# Modelling a minibinder against an Alteromonas PfkB domain protein

The starting design was a 76-residue minibinder with an N-terminal strand and three helices. Its target was a carbohydrate kinase PfkB domain-containing protein from Alteromonas, or possibly just one domain of it. All structures and binding outcomes here were predicted by computer, and none was measured in an experiment.

Target sequence: MRVGFIGECMAELKKVDGLLQEGFAGDTFNSAVYLKRTFPALESYFISAIGSDPLSKEMLEFTRGESINTRFLYAHPDKHIGLYKIYTDACGERSFTYWRNDSAAKGLMSLLNESDTASLTAMDMVLFSGISLAVLNREDLNKFWRLLEAVDL

Starting binder sequence: KILLVNYNYKELLKDASKEERKEIIKEVEEAFEKLEKIFEKKGITPEDYFFPLASSFEEDPEKQIEVFKKAIKKLK

The predicted pose of the binder on its target:
């Protein structure tokens, strides 16, 4: 059973005991990881875009380490993954700073070729969210609608 | 073929200003309206393709597992 997860995975930075820790997180990405761990027999695909830089390579390796197929995780030549840092004050209150205004994931639909589009429409199940839709820029959201209109459901 | 759609987008609103929240809500709700119109034109009912998720995985991973199990059963 092939399952596709459409969204954005961001790098997450936070301090724990004075040390900076790095992780990767995202709405549908977290779903992909957790559901693959729960249902190991799934053929799971994360469908997104990353950069070509070392941080994007770390994210790619993390995703593969979770046994998630990265065939539809595209490397943008000029853009980077989104990033956020978590700040926790003395009262335990969290705040966030984001660097994601021009992340690679926003242009995902422009990186698809015709062959990959056909492969995506052959998935048995696809998960996305309001967050997934909000990530896409206007041009790419229009491409997503055209893809859905063409899919035989 | 099944689509799972999480309609909860409150994480986008978490650190948004009042003006940013209004714009985010507008964009996301317009996208959901477009999605529903596409499936309506295809003659697909929500029960055939829509499995609502009300929480993030961090908040309720057991709920997402439950919804996913129902979707797997329907696909078979």
């Amino acid at each position: 059973m092939r399952v596709g997860f459409i969204g954005e995975c961001m790098a997450e930075l936070k301090k724990v005991d004075g040390l900076l820790q790095e992780g990767f997180a995202g709405d549908t990405f977290n779903s992909a990881v957790y559901l693959k761990r729960t249902f190991p027999a799934l053929e799971s695909y994360f469908i997104s875009a990353i950069g070509s830089d070392p941080l994007s390579k770390e994210m790619l390796e993390f995703t593969r380490g979770e046994s998630i197929n990265t065939r539809f995780l595209y490397a943008h030549p000029d853009k980077h993954i989104g990033l956020y840092k978590i700040y926790t004050d003395a009262c335990g209150e969290r705040s966030f700073t984001y660097w994601r205004n021009d992340s690679a994931a926003k242009g995902l639909m422009s990186l698809l070729n015709e062959s990959d589009t056909a492969s995506l429409t052959a998935m048995d199940m696809v998960l996305f969210s309001g967050i997934s839709l909000a990530v896409l820029n206007r041009e790419d959201l229009n491409k997503f609608w055209r893809l859905l209109e063409a899919v035989d459901l | 073929k099944i689509l799972l759609v999480n309609y909860n987008y409150k994480e986008l609103l978490k650190d948004a200003s009042k003006e940013e929240r209004k714009e985010i809500i507008k964009e996301v709700e317009e996208a959901f309206e477009k999605l529903e119109k596409i499936f309506e034109k295809k003659g697909i009912t929500p029960e055939d393709y829509f499995f609502p998720l009300a929480s993030s995985f961090e908040e309720d991973p057991e709920k997402q597992i439950e919804v996913f199990k129902k979707a797997i059963k329907k696909l078979k």

The binder's strand paired with the edge of the target's sheet, making backbone hydrogen bonds to target D124, V126, F128 and G130. On one side, binder helix 2 lay against target L133, W145 and E149. On the other, helix 3 covered target L35, F39 and M125. The short helix 1 reached target I131.

Each variant carried mutations in the current lead, the best binder up to that point, and was compared with it.

## The paired strand and helix 3

The interaction between the target and the L3P/L4R/K69H/L75N variant was predicted to suffer severely. No reliable pose emerged. Binder L3 had rested on target V126, while L4 had touched target M125 and L127 and hydrogen-bonded to V126 and F128. Proline suits strands poorly and arginine brings charge to a nonpolar surface, so the pairing may have failed. However, binder K69 and L75 had also touched the target, and no single mutation could be blamed.

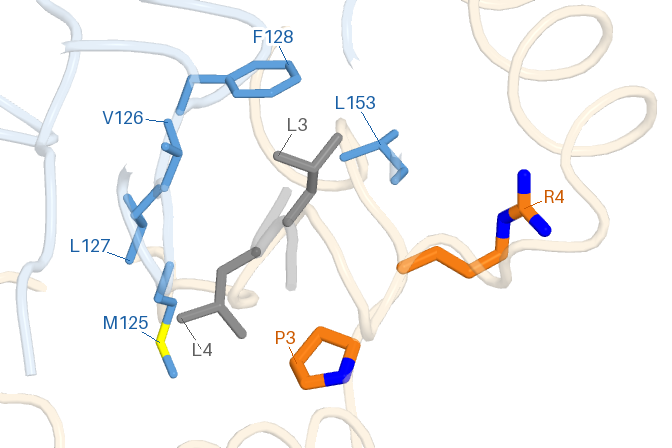
L3P and L4R laid onto the earlier pose beside target M125 to F128, with old side chains gray, new ones orange and target residues blue. Dashes in these pictures mark polar contacts in a single prediction; only those that persist from model to model count as bonds in the text.

With K1H/F68L in place, predicted binding fell sharply. Again the binder could not be placed with confidence. Binder K1 had hydrogen-bonded to the backbone of target T121, and F68 had nestled among target V3, L35, F39, L42 and M125. A smaller leucine may have underfilled that hydrophobic pocket, although neither mutation was tested alone.

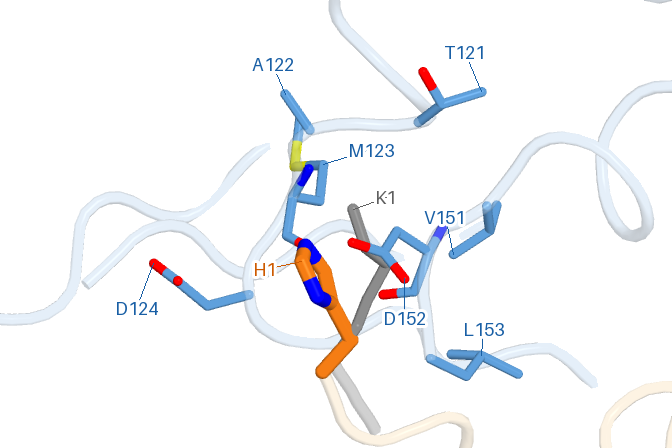
K1H near target T121 to D124 and V151 to L153.

## Helix 1 and the ends of the strand

In the L12Y variant, modelled recognition of the target was poorer than in the current lead, still the starting design. The tyrosine kept the leucine's contact with target I131 and added packing and a hydrogen bond to target D27. These added contacts did not explain the decline.

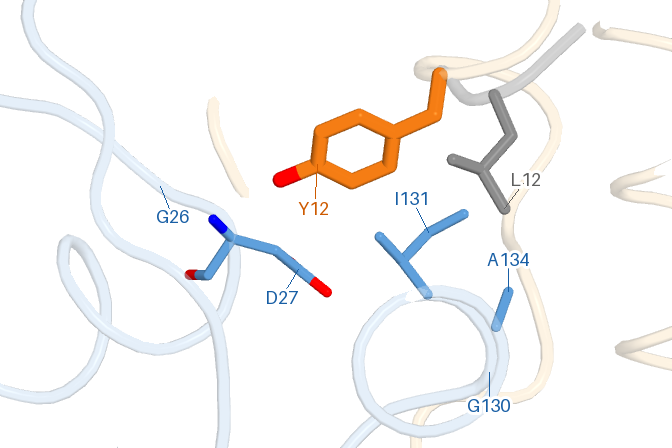
L12Y beside target D27, I131 and A134.

The predicted effect of L3I/N6D/L12Y/E27D on binding was favorable, and this variant became the current lead. Binder I3 lay against target F128 and L153, where leucine had touched V126, and D6 preserved the backbone bonds to target F128 and G130. Binder D27 formed a salt bridge with target R138, whereas the longer glutamate had found no lasting partner.

This time binder Y12 lay across target R100, I131, A134 and V135, with a hydrogen bond to K106 and a backbone bond to R100. Since L12Y alone had been unfavorable, its value probably depended on its companions, but the gain could only be assigned to the set.

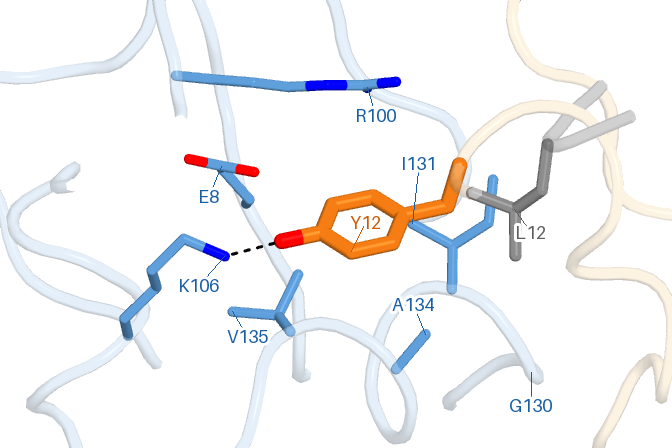
L12Y among target R100, K106, I131, A134 and V135.

Compared with the current lead, the binder carrying K1Q/Y7P showed a gain in predicted affinity, and both mutations were carried forward. Binder K1 had by then been lying against target A122, M123, V151 and D152. Glutamine hydrogen-bonded to the backbone of target L120 and M123, so a neutral side chain may have suited this partly nonpolar site. Binder P7, like the tyrosine before it, only grazed target G130, and any contribution probably came through loop shape.

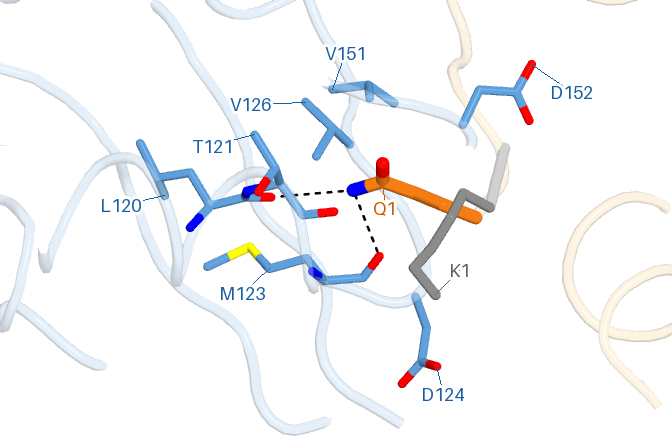
K1Q near target L120, M123, D124 and V151.

The interaction between the target and the F32Y variant suffered in the model. The ring still lay on target G130 and L133, and its new hydroxyl hydrogen-bonded to the G130 backbone. However, binder D27 lost its salt bridge to target R138, and binder L35 left target F128. Accommodating the hydroxyl may have disturbed helix 2 by more than the new bond was worth.

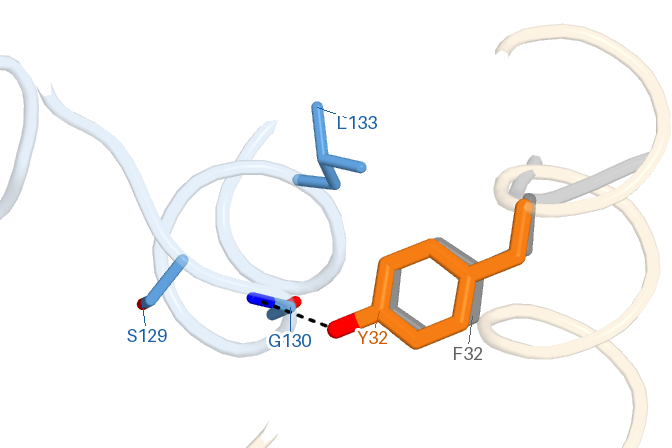
F32Y beside target S129, G130 and L133.

With Q1M in place, predicted binding rose, making this variant the current lead. Methionine gave up the glutamine's hydrogen bonds to target L120 and M123 but settled among target T121, M123, M125, V126 and V151, and its backbone paired with D152. A flexible, nonpolar side chain apparently filled this site better than an amide.

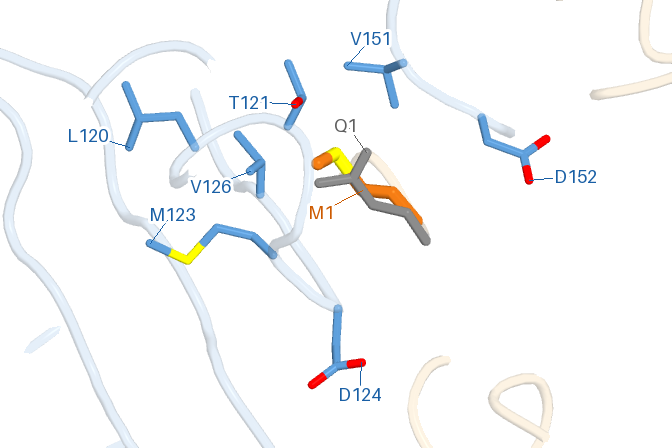
Q1M among target T121, M123, V126, V151 and D152.

In the L4E/K42T variant, computed recognition of the target was far poorer than in the current lead. The backbone bonds at binder position 4 moved from target V126 and F128 to F128 and G130, suggesting that the strand had slipped by two residues. Binder M1 lost several partners, and T42 did not keep the lysine's contact with target L153. Glutamate's poor match to target M125 and L127 was a plausible cause, though it was not isolated.

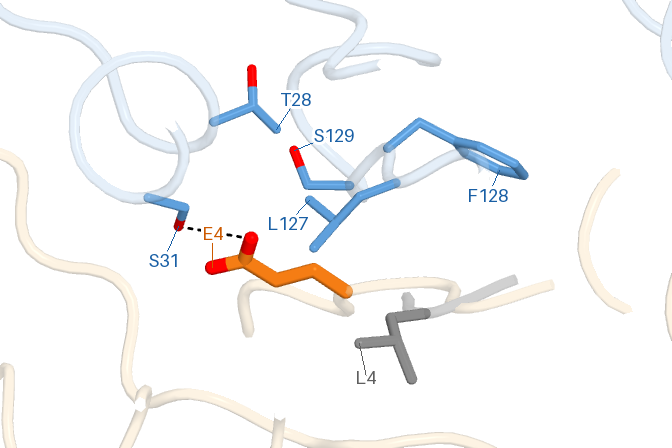
L4E near target L127, F128 and S129, with the old binder laid onto the new pose.

The effect of P7T on modelled binding was detrimental. Threonine lost the proline's faint contact with target G130, and the pose shifted. Binder M1, Y9 and Y12 lost interactions with target D152, G130 and R100, respectively. Proline restricts the backbone, so it may have helped to position the segments on either side.

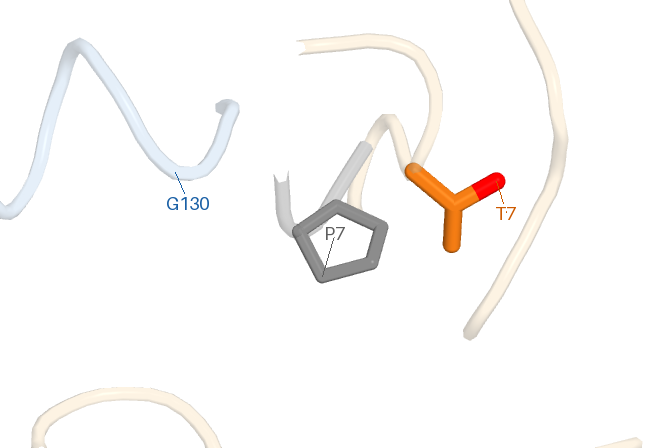
P7T beside target G130.

Relative to the current lead, the binder carrying I2F/N8E showed a loss of predicted affinity. Binder F2 retained the backbone bonds to target D124 and V126 but not the isoleucine's packing on M125. Position 8 stayed at the fringe, near target G130 and I131. Replacing a strand-favoring, branched residue may have mattered, but the two mutations were not separated.

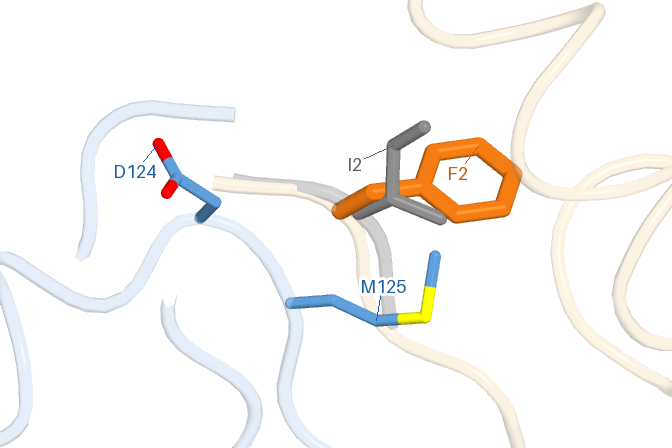
I2F beside target D124 and M125.

## Helix 2 and the neighboring strand and loops

The predicted interaction between the target and the E20V variant was essentially unaffected. Neither glutamate nor valine made a lasting contact from this helix 2 position, which probably explained why removing the charge mattered little.

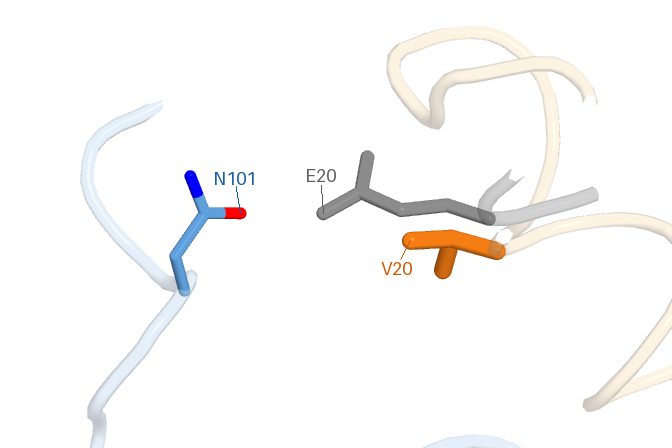
E20V with target N101 nearby.

With E20L/I38F in place, modelled binding stayed about level. Position 20 again remained off the interface. Binder F38 kept the isoleucine's contacts with target W145 and E149 and also reached L153, so there seemed to be room for a ring but little reward for it.

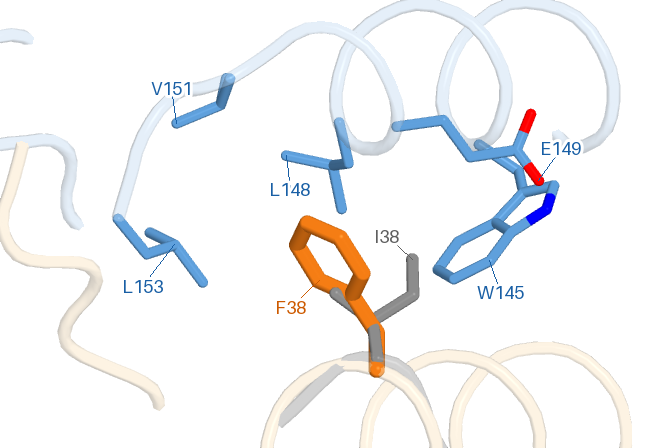
I38F near target W145, E149 and L153.

In the V5R variant, predicted recognition of the target was much poorer than in the current lead. Valine had packed against target F128, while arginine found no stable partner. Binder I2 and L4 picked up target L127 and S129, farther along the sheet edge, and binder M1 lost its hold on target T121, M123 and D152. The long, charged side chain probably could not fit the valine's nonpolar site and pushed the strand out of register.

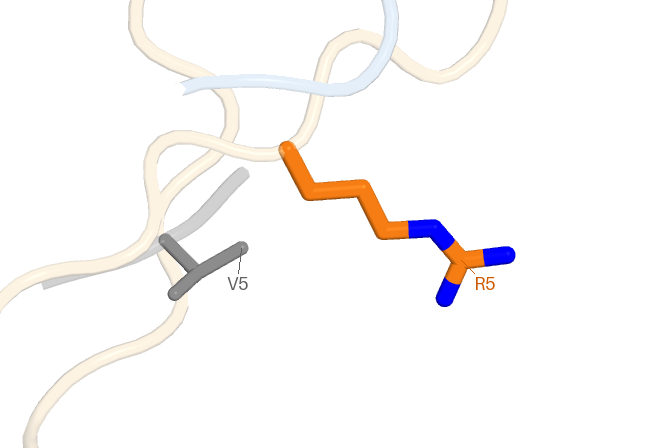
V5R with the old binder laid onto the new pose and no target residue close enough to be drawn.

The computed effect of E20I/L53K on binding was roughly neutral. Binder I20 made no steady contact, and K53 gave up the leucine's contact with target D27. Although lysine and aspartate carry opposite charges, no salt bridge appeared.

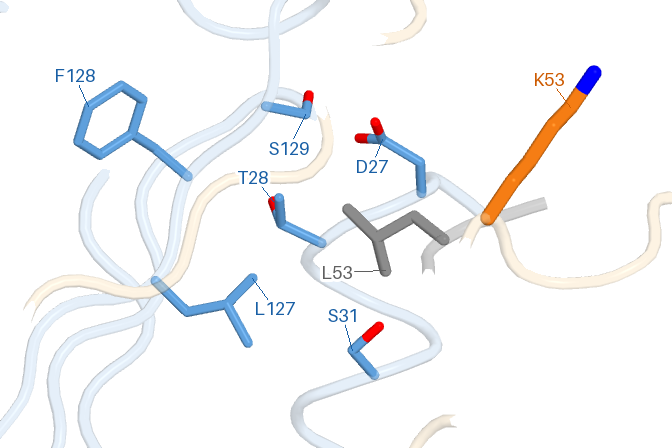
L53K near target D27, T28 and S31.

Compared with the current lead, the binder carrying L35V showed no clear change in predicted affinity. Valine still reached target F128 and W145, and binder A31 and I38 gained contacts with target L133 and L148. Helix 2 may have adjusted to the smaller hydrophobic residue.

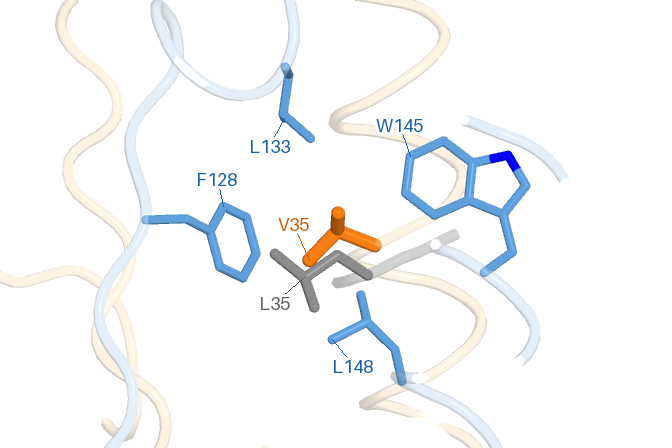
L35V among target F128, L133, W145 and L148.

The modelled interaction between the target and the A31S variant was largely unchanged. Alanine had only brushed target L133, L141 and W145, whereas serine touched and hydrogen-bonded to W145. The bond may have done no more than repay the cost of taking a hydroxyl out of water.

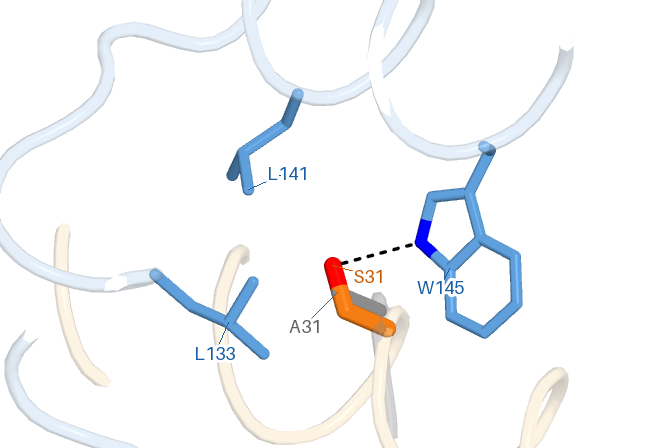
A31S beside target L133, L141 and W145.

With I2K/I3R/D27Y/L75I in place, predicted binding fell steeply. The model offered no trustworthy pose. Two positive charges replaced strand residues that had packed on target M125, F128 and L153. Tyrosine also removed the charge that had paired with target R138, and binder L75 had touched target M1 and D124. The strand mutations were likely suspects, but individual effects remained unknown.

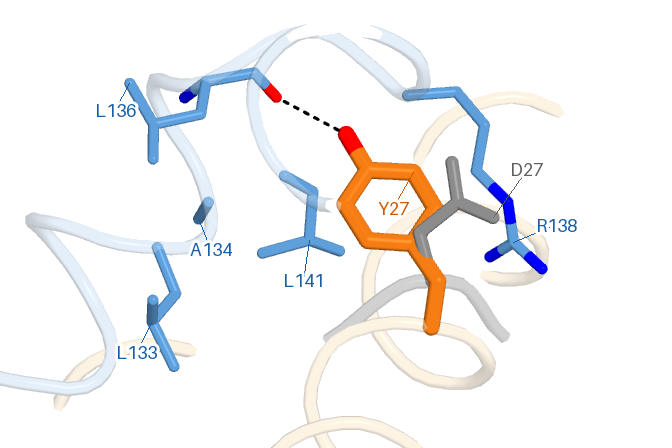
D27Y near target L133, A134, R138 and L141.

In the K42V variant, predicted recognition of the target was about equal to that of the current lead. Valine touched target L153 as lysine had, suggesting that the charge was dispensable. This pointed further toward L4E in the earlier L4E/K42T variant, although threonine itself was never tested alone.

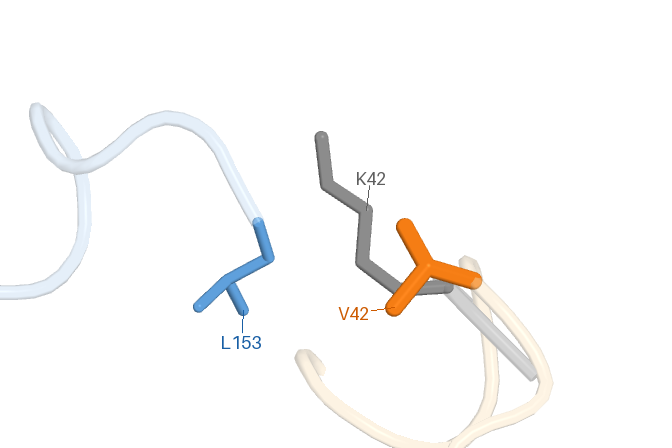
K42V beside target L153.

## Helix 1 and its surroundings

The predicted effect of I2Y/Y12M/D15V/K34M on binding was detrimental. Binder Y2 and M34 preserved the contacts of the residues they replaced. Binder M12 still touched target I131 and A134 but lost the tyrosine's interactions with R100, K106 and V135. Binder V15 stayed on target Y98 but could not replace the aspartate's salt bridge to R100. Losing this polar network was a reasonable explanation, though no mutation was isolated.

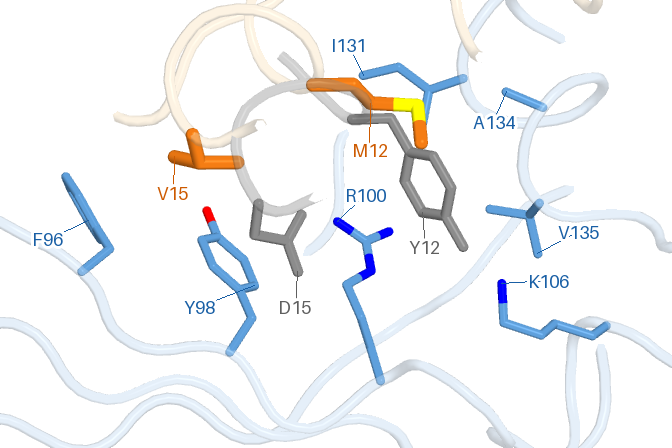
Y12M and D15V near target Y98, R100, K106, I131 and A134.

## What the target asks of a binder

The best design overall was the lead established by Q1M. It differed from the start by K1M/L3I/N6D/Y7P/L12Y/E27D, had a confidently modelled interface and was predicted to bind far better.

Final binder sequence: MIILVDPNYKEYLKDASKEERKEIIKDVEEAFEKLEKIFEKKGITPEDYFFPLASSFEEDPEKQIEVFKKAIKKLK

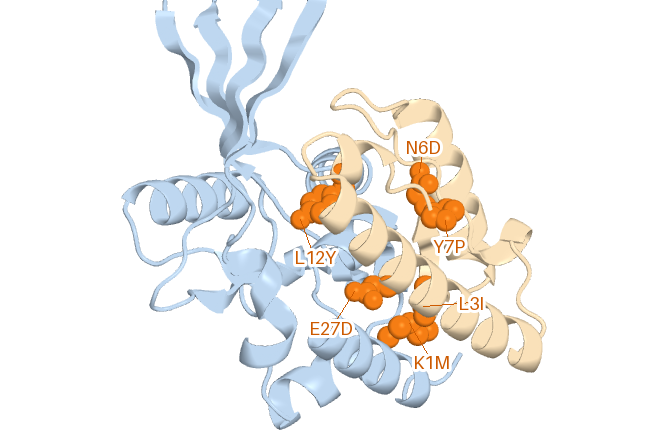
The final complex, with the target pale blue, the binder pale orange and the side chains that differ from the start as orange spheres.

The predictions favored a binder strand paired in register with target D124 to G130, with aliphatic side chains at binder positions 2 to 5. Methionine was preferred to glutamine at position 1, and proline to threonine at position 7. Every variant that put a charge or proline into positions 2 to 5 fared far worse, although only V5R showed this alone.

Around the strand, the favored design used binder F32 against target G130 and L133, and binder F68 in the pocket beside target L35 and F39. Binder Y12 and D15 engaged the region around target R100, and binder D27 paired with target R138. These polar contacts belonged to the best combination but were not shown to help individually. Binder positions 20, 31, 35, 38, 42 and 53 tolerated the substitutions tried.

The predictions argued against disturbing the strand's nonpolar packing, adding a hydroxyl to binder F32, or counting on an extra hydrogen bond to improve a design without checking what it displaced.